Side-chain swaps in a minibinder designed against GrpE

The surface covered by this binder was a mostly helical face of Protein GrpE from the Parcubacteria group, with a hydrophobic stretch bordered by charged side chains.

Target sequence, possibly a single domain of the protein: MSDKDKDPKEEAGSRKDRKDSKDELKKAKAERDEYLDGWKRAKADLINYKRDELRRLEQVVQFANEDMISDIITVIDSFELAIASMEKDNPAVKGTEMIKSKLEDVLKKRGVSRIIINKGDKFDPNFHEAVTTVSGESEKGDKPDTIAEEFEAGYMLYGKVIKASKVKVFK

Starting minibinder, 74 residues: DKSLFEEIIEILKEFLDVLKKAFPNNEEFQEILQEIAKRMKKYMPKNGTNSDERRFVVYILGILAAMFLSEFFQ

Backbone model:
């Protein structure tokens, strides 16, 4: 008898048992891989949650002193008025300027920045408060809504405006 | 490392020295400065954990600024 007439039971049983074991292994590996993917997604979600929580806590810390900072800014405004009215060679001017500078430095370390005003800047109500207007010649190419003068400094805390600059605006 | 409260306290001490030197012959002014310095020394915590303590310190800073402006414009 030739090899092509092999016992079907022996050949079919051997291949069937090996095929069933391979299928069970493939199924187990697929289930493991799905479980691992689910775990990886859950781990990524936890990492993202922790990152978002740390960012939220940073903002709480960043703005914890906002009320005290605003009160200190009011004091700095008073120093600016006083210094502007003093003679430059008055002995008290240097001491007062030093104290004002120290207050400004302490606030700068804590995320406070002054709103920068350049002559001819466009008026922006998000940053500026127009306390007076002046009728002046309109400048070529630009709108009359530009800043002529700054009366009081404006300030930001971590980029958020906490006091608008008080300005004179060309009409 | 230093809190905003601690740094403002240090600045208040320096401002007191500036004011003492600016108006040396004004006895009433000097007496008020000494009283403020006594109260600051008595209420000198290392950190302002209490919001009332923080507001008090800024209030004293404002009083000193107002006293300076008042004496300068007399």

All structures and outcomes described here came from computation, and no affinity was measured.

The starting binder lay against GrpE with its first and third helices. Along helix 1, L4, I8, I11, F15 and V18 covered a strip that included target M68, I72, L103, F79 and I99, while binder E7 and E14 formed salt bridges. Helix 3 reached from target M68 to M86. Each mutant was made from the best design so far, called the current lead, and compared with it.

Binding was evaluated for E7K, which was predicted to hurt it badly. Binder E7, in helix 1, had rested against target V106 and formed salt bridges with K109 and R110. The mutant could not be placed reliably on the target, so its contacts were unknown. A lysine facing that basic patch probably turned attraction into repulsion, and E7 was kept.

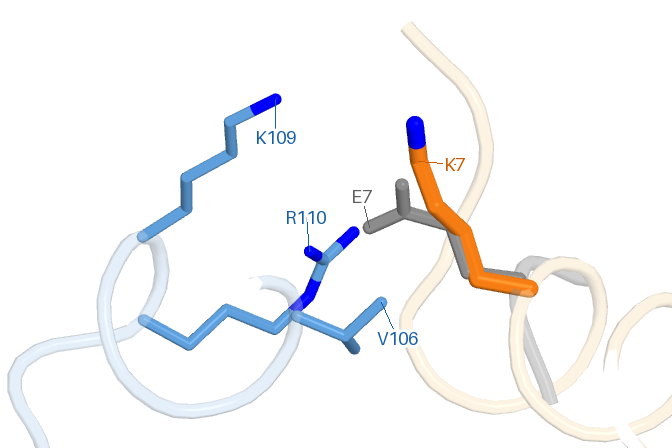
E7K is shown with target V106, K109 and R110, with the old side chain in gray, the new one in orange and target residues in blue. Dashes in these pictures mark polar contacts in a single prediction; the discussion ignores those that don't recur across predictions.

Introduced into the starting binder, E14K was a predicted setback for binding. Two turns further along helix 1, E14 had lain against target K102 and paired with its charge. Again no dependable binding arrangement emerged. The likely cause was the replacement of a salt bridge with neighboring positive charges, and the starting design remained the current lead.

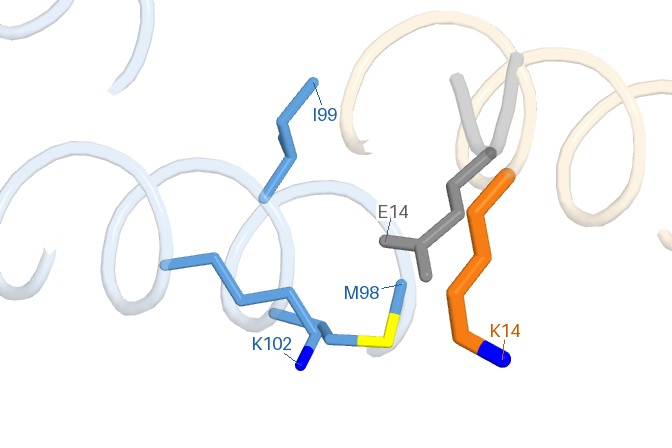
E14K is shown beside target M98, I99 and K102.

The mutant I8A/F15M/A22T was flagged in the modelling as probably far looser than the current lead. In helix 1, I8 had contacted target M68 and I72, F15 had met target F79 and I99, and A22 had only grazed target A92. The new complex was too uncertain to interpret. Shortening I8 and removing the F15 ring plausibly stripped away hydrophobic packing, but no single swap could be blamed. None was kept.

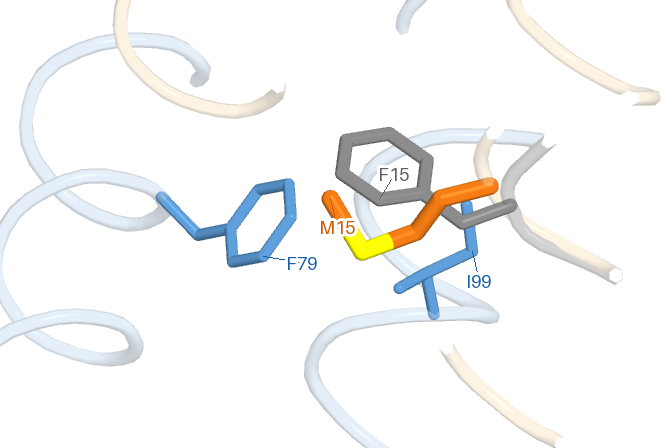
F15M is shown with target F79 and I99.

Evaluation of V58T suggested that it neither helped nor hurt predicted binding. In helix 3, V58 had packed against target M68, D71 and I72, whereas the similarly sized threonine made a hydrogen bond to D71. Elsewhere, binder A22 and F23 reached target P91 and binder R54 reached target D67, while binder I8 left target M68. These gains and losses may have cancelled, and valine stayed.

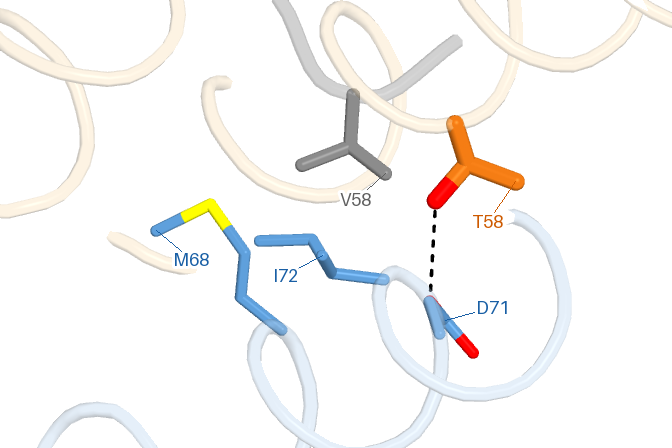
V58T is shown among target M68, D71 and I72.

Placed in the starting binder, F72A was an improvement for predicted binding. Near the end of helix 3, F72 had leaned on target M86. Alanine kept that contact and also met target A82, and binder L69 picked up target L81. The small side chain may have let this end of the helix settle more closely than the bulky ring allowed. This mutant became the current lead.

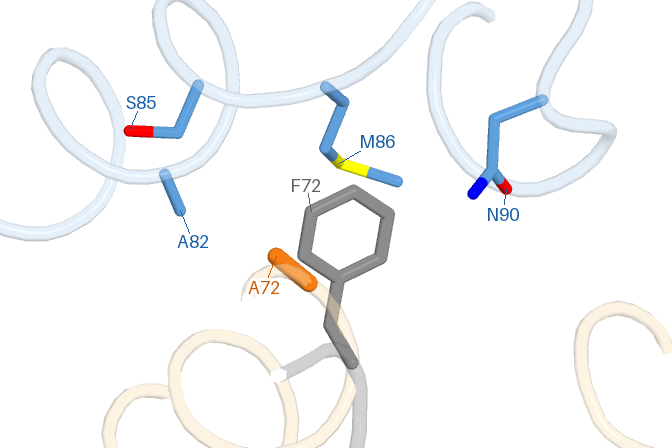
F72A is shown with target A82, S85, M86 and N90.

The swap V18F was flagged as probably looser than the current lead in the computed comparison. V18, in helix 1, had sat against target G95 and I99. Phenylalanine kept G95 but traded I99 for target A92. Binder F68 also gained A92, while binder A22 lost it and binder L69 lost target L81. The larger ring seemed to disturb the surrounding packing in this version of the binder, and it was not adopted.

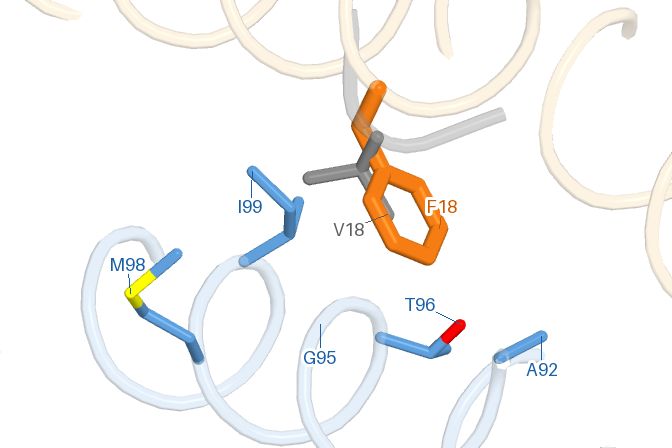
V18F is shown with target A92, G95, T96, M98 and I99.

Binding was modelled for E14D, which made no clear difference. The shorter acid in helix 1 retained the salt bridge to target K102 but gave up the packing against it. Set beside E14K, this suggested that negative charge mattered more here than side-chain length. The current lead kept E14.

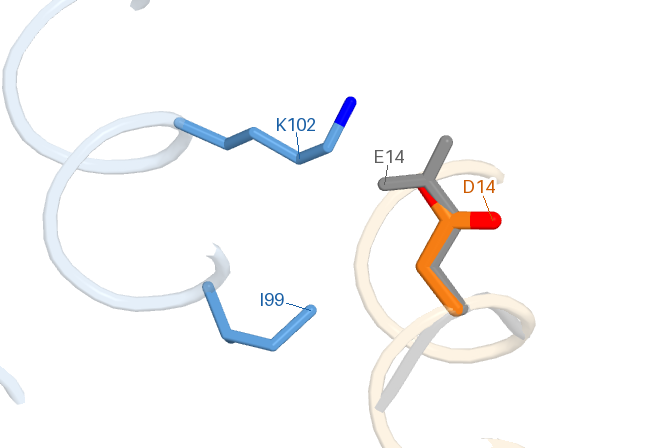
E14D is shown beside target I99 and K102.

Introduced into the current lead, F5Y was a neutral change for predicted binding. Both rings, at this helix 1 position, only brushed target M68, and the added hydroxyl found no partner on the target. Binder F68 gained contact with target A92 without evident benefit. The swap was not carried forward.

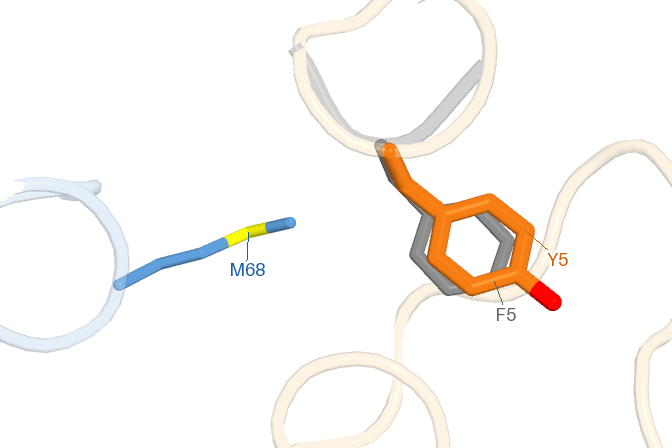
F5Y is shown near target M68.

The prediction flagged A65I as probably tighter than the current lead. In the middle of helix 3, A65 had scarcely reached target V75, whereas isoleucine packed against target F79. Binder F68 gained target A92, although binder L4, V58 and L61 lost target I72, M68 and L103, respectively. Filling the space beside F79 with a larger hydrophobic group apparently outweighed those losses. The current lead now carried A65I/F72A.

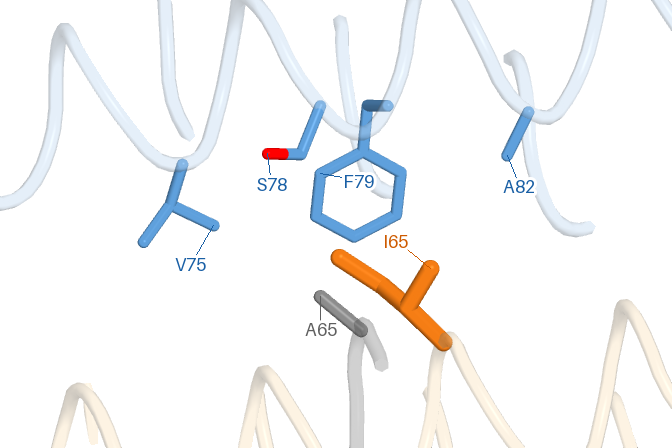
A65I is shown with target V75, S78, F79 and A82.

Binding was evaluated for L16I, which was predicted neither to help nor to hurt. Although position 16 lay in helix 1, next to F15, neither leucine nor isoleucine engaged the target consistently. Binder I65 added a contact with target S78, but the current lead stayed as it was.

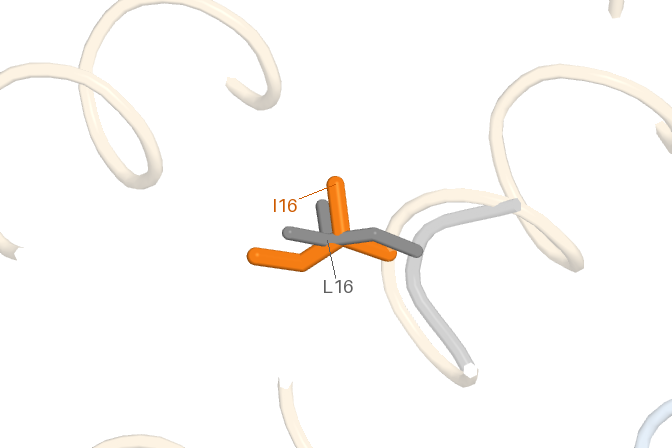
L16I is shown with no target residue close enough to draw.

Introduced together, S3T/I11V/L61F were an improvement for computed binding. In the N-terminal loop, S3 had made a backbone hydrogen bond to target R110, which T3 only skimmed. In helix 1, the smaller V11 preserved the contacts of I11 with target K102 and L103. In helix 3, F61 kept the leucine's contacts with target V75 and F79 and extended to L103. Binder V58 also gained target V75, and binder I65 gained target S78. A ring spanning the hydrophobic center was a plausible explanation, but L61F was never tested alone. All three swaps entered the current lead.

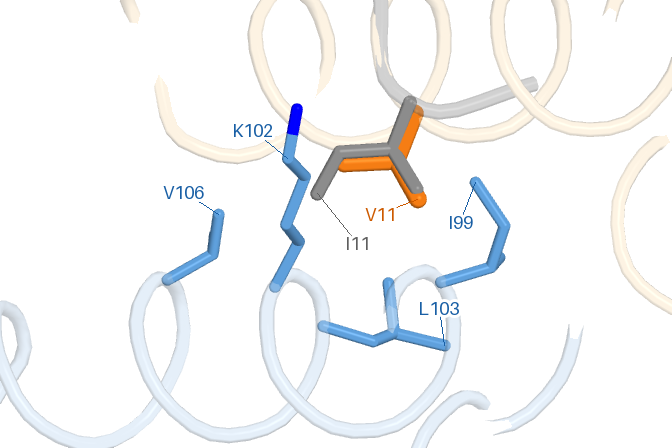
I11V is shown with target I99, K102, L103 and V106.

The mutant D1S/F5A/L16I was flagged as probably indistinguishable from the current lead in predicted binding. Position 1, in the opening loop, and position 16, in helix 1, had no lasting contact with the target before or after. Binder F5 by now packed against target M68, which alanine hardly reached, while binder I8 gained target V106. The ring at position 5 therefore looked dispensable, at least in this combination. None of the swaps was retained.

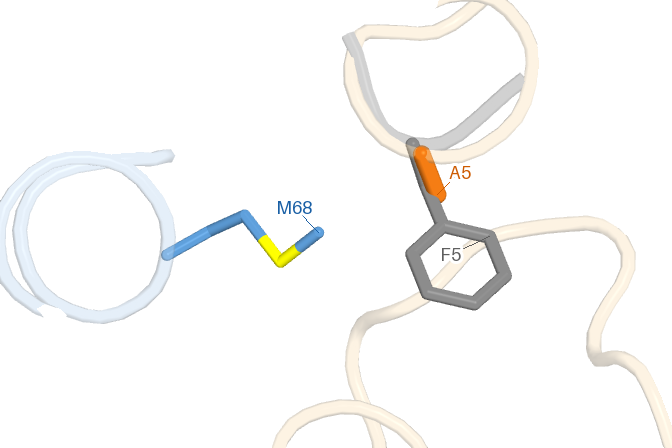
F5A is shown near target M68.

Binding was modelled for V11I/F15Y/F61Y, which hurt it severely. In helix 1, I11 added target I99 to the K102 and L103 contacts of valine. Y15 kept the phenylalanine's packing with target F79, T96 and I99 and formed a hydrogen bond to T96. In helix 3, however, Y61 held no stable contact where F61 had met target V75, F79 and L103. The binder shifted on the target: its L4 gained target I72, its I8 moved from target M68 to L103 and V106, and its V18 and R54 lost target I99 and M68, respectively.

Hydroxyl groups are costly to bury among hydrophobic side chains, so the tyrosines, especially Y61, were likelier causes than I11, which earlier leads had carried. The swaps were not tested separately, and all were dropped.

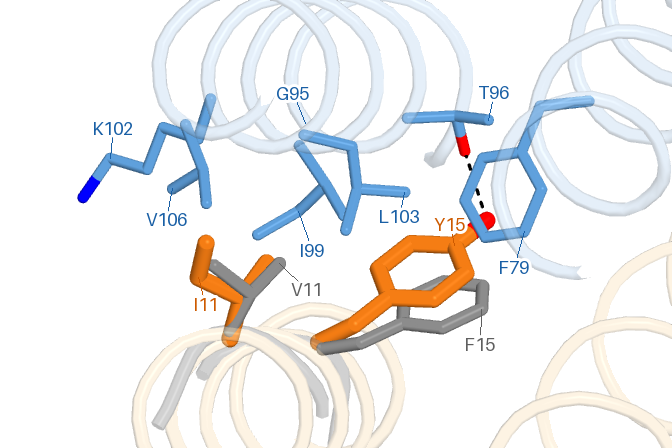
F15Y and V11I are shown with target F79, G95, T96, I99, K102, L103 and V106.

Placed in the current lead, R54K was neutral for predicted binding. In helix 3, R54 had lain against target D67 and M68 and formed a salt bridge with D71. Lysine preserved the positive charge but kept only the M68 contact, which suggested that this salt bridge contributed little. Arginine stayed.

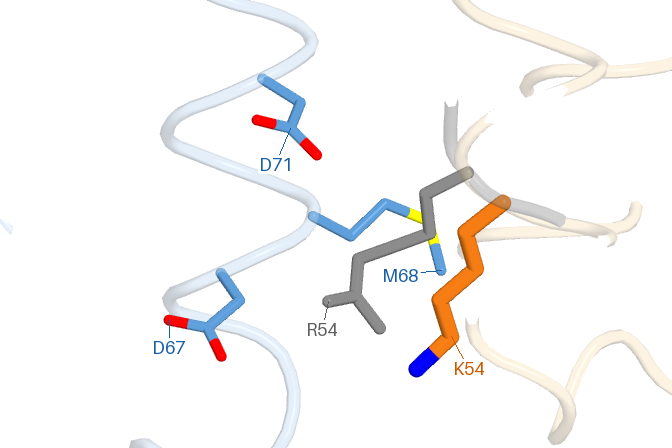
R54K is shown with target D67, M68 and D71.

The swap V18F, repeated on the current lead, was flagged in the modelling as probably no tighter or looser. The ring again gave up the valine's contact with target I99 and kept G95, this time meeting both A92 and T96. Unlike before, no contacts were lost elsewhere, so tolerance for bulk at this helix 1 position may have depended on the surrounding interface. V18 was retained.

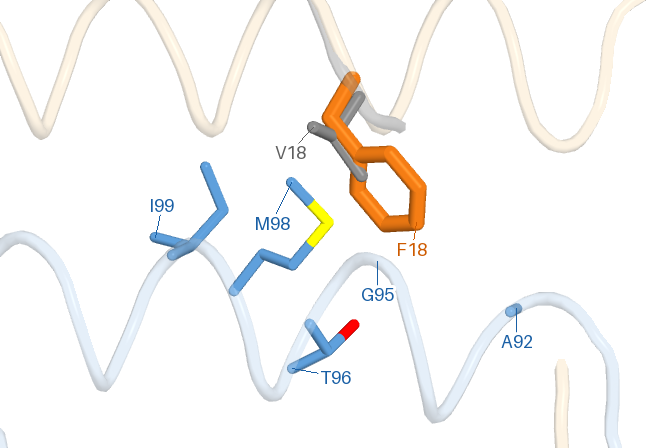
V18F is shown beside target A92, G95, T96, M98 and I99.

Binding was evaluated for E28D, which left the prediction essentially unchanged. Position 28 lay in helix 2, and neither acid made a persistent contact with GrpE. A swap that conserved charge outside the interface had little to act on, and it was not kept.

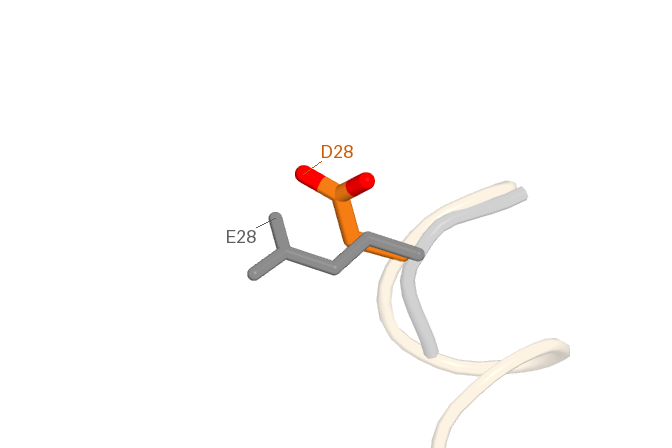
E28D is shown with no target residue near enough to appear.

The best design overall carried S3T/I11V/L61F/A65I/F72A. It was predicted to bind far better than the starting binder, and its interface was modelled with confidence.

Final sequence: DKTLFEEIIEVLKEFLDVLKKAFPNNEEFQEILQEIAKRMKKYMPKNGTNSDERRFVVYIFGILIAMFLSEAFQ

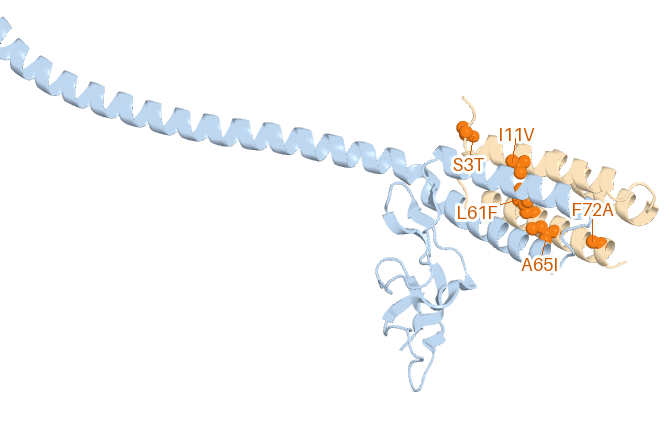
The final complex is shown with the target in pale blue, the binder in pale orange and the side chains that differ from the start as orange spheres.

Taken together, the predictions favored a binder that covered target V75, F79, I99 and L103 with hydrophobic side chains. Binder F15, F61 and I65 gathered around target F79, with a branched aliphatic residue at binder position 11 against target L103. Binder L4 and I8 extended the cover toward target M68, and binder V18 and F68 toward target G95 and T96. The clearest evidence on size came from single swaps, which favored isoleucine over alanine at binder position 65 and alanine over phenylalanine at 72.

At the basic edge, the predictions favored acids on the binder: glutamate at 7 for target K109 and R110, and glutamate or aspartate at 14 for target K102. Binder positions 1, 5, 16, 28, 54 and 58 tolerated the swaps tried, while phenylalanine at 18 was neutral at best. The changes to avoid were lysine at 7 or 14 and, on the evidence of combined swaps only, thinning the packing at 8 and 15 or adding hydroxyls to the rings at 15 and 61.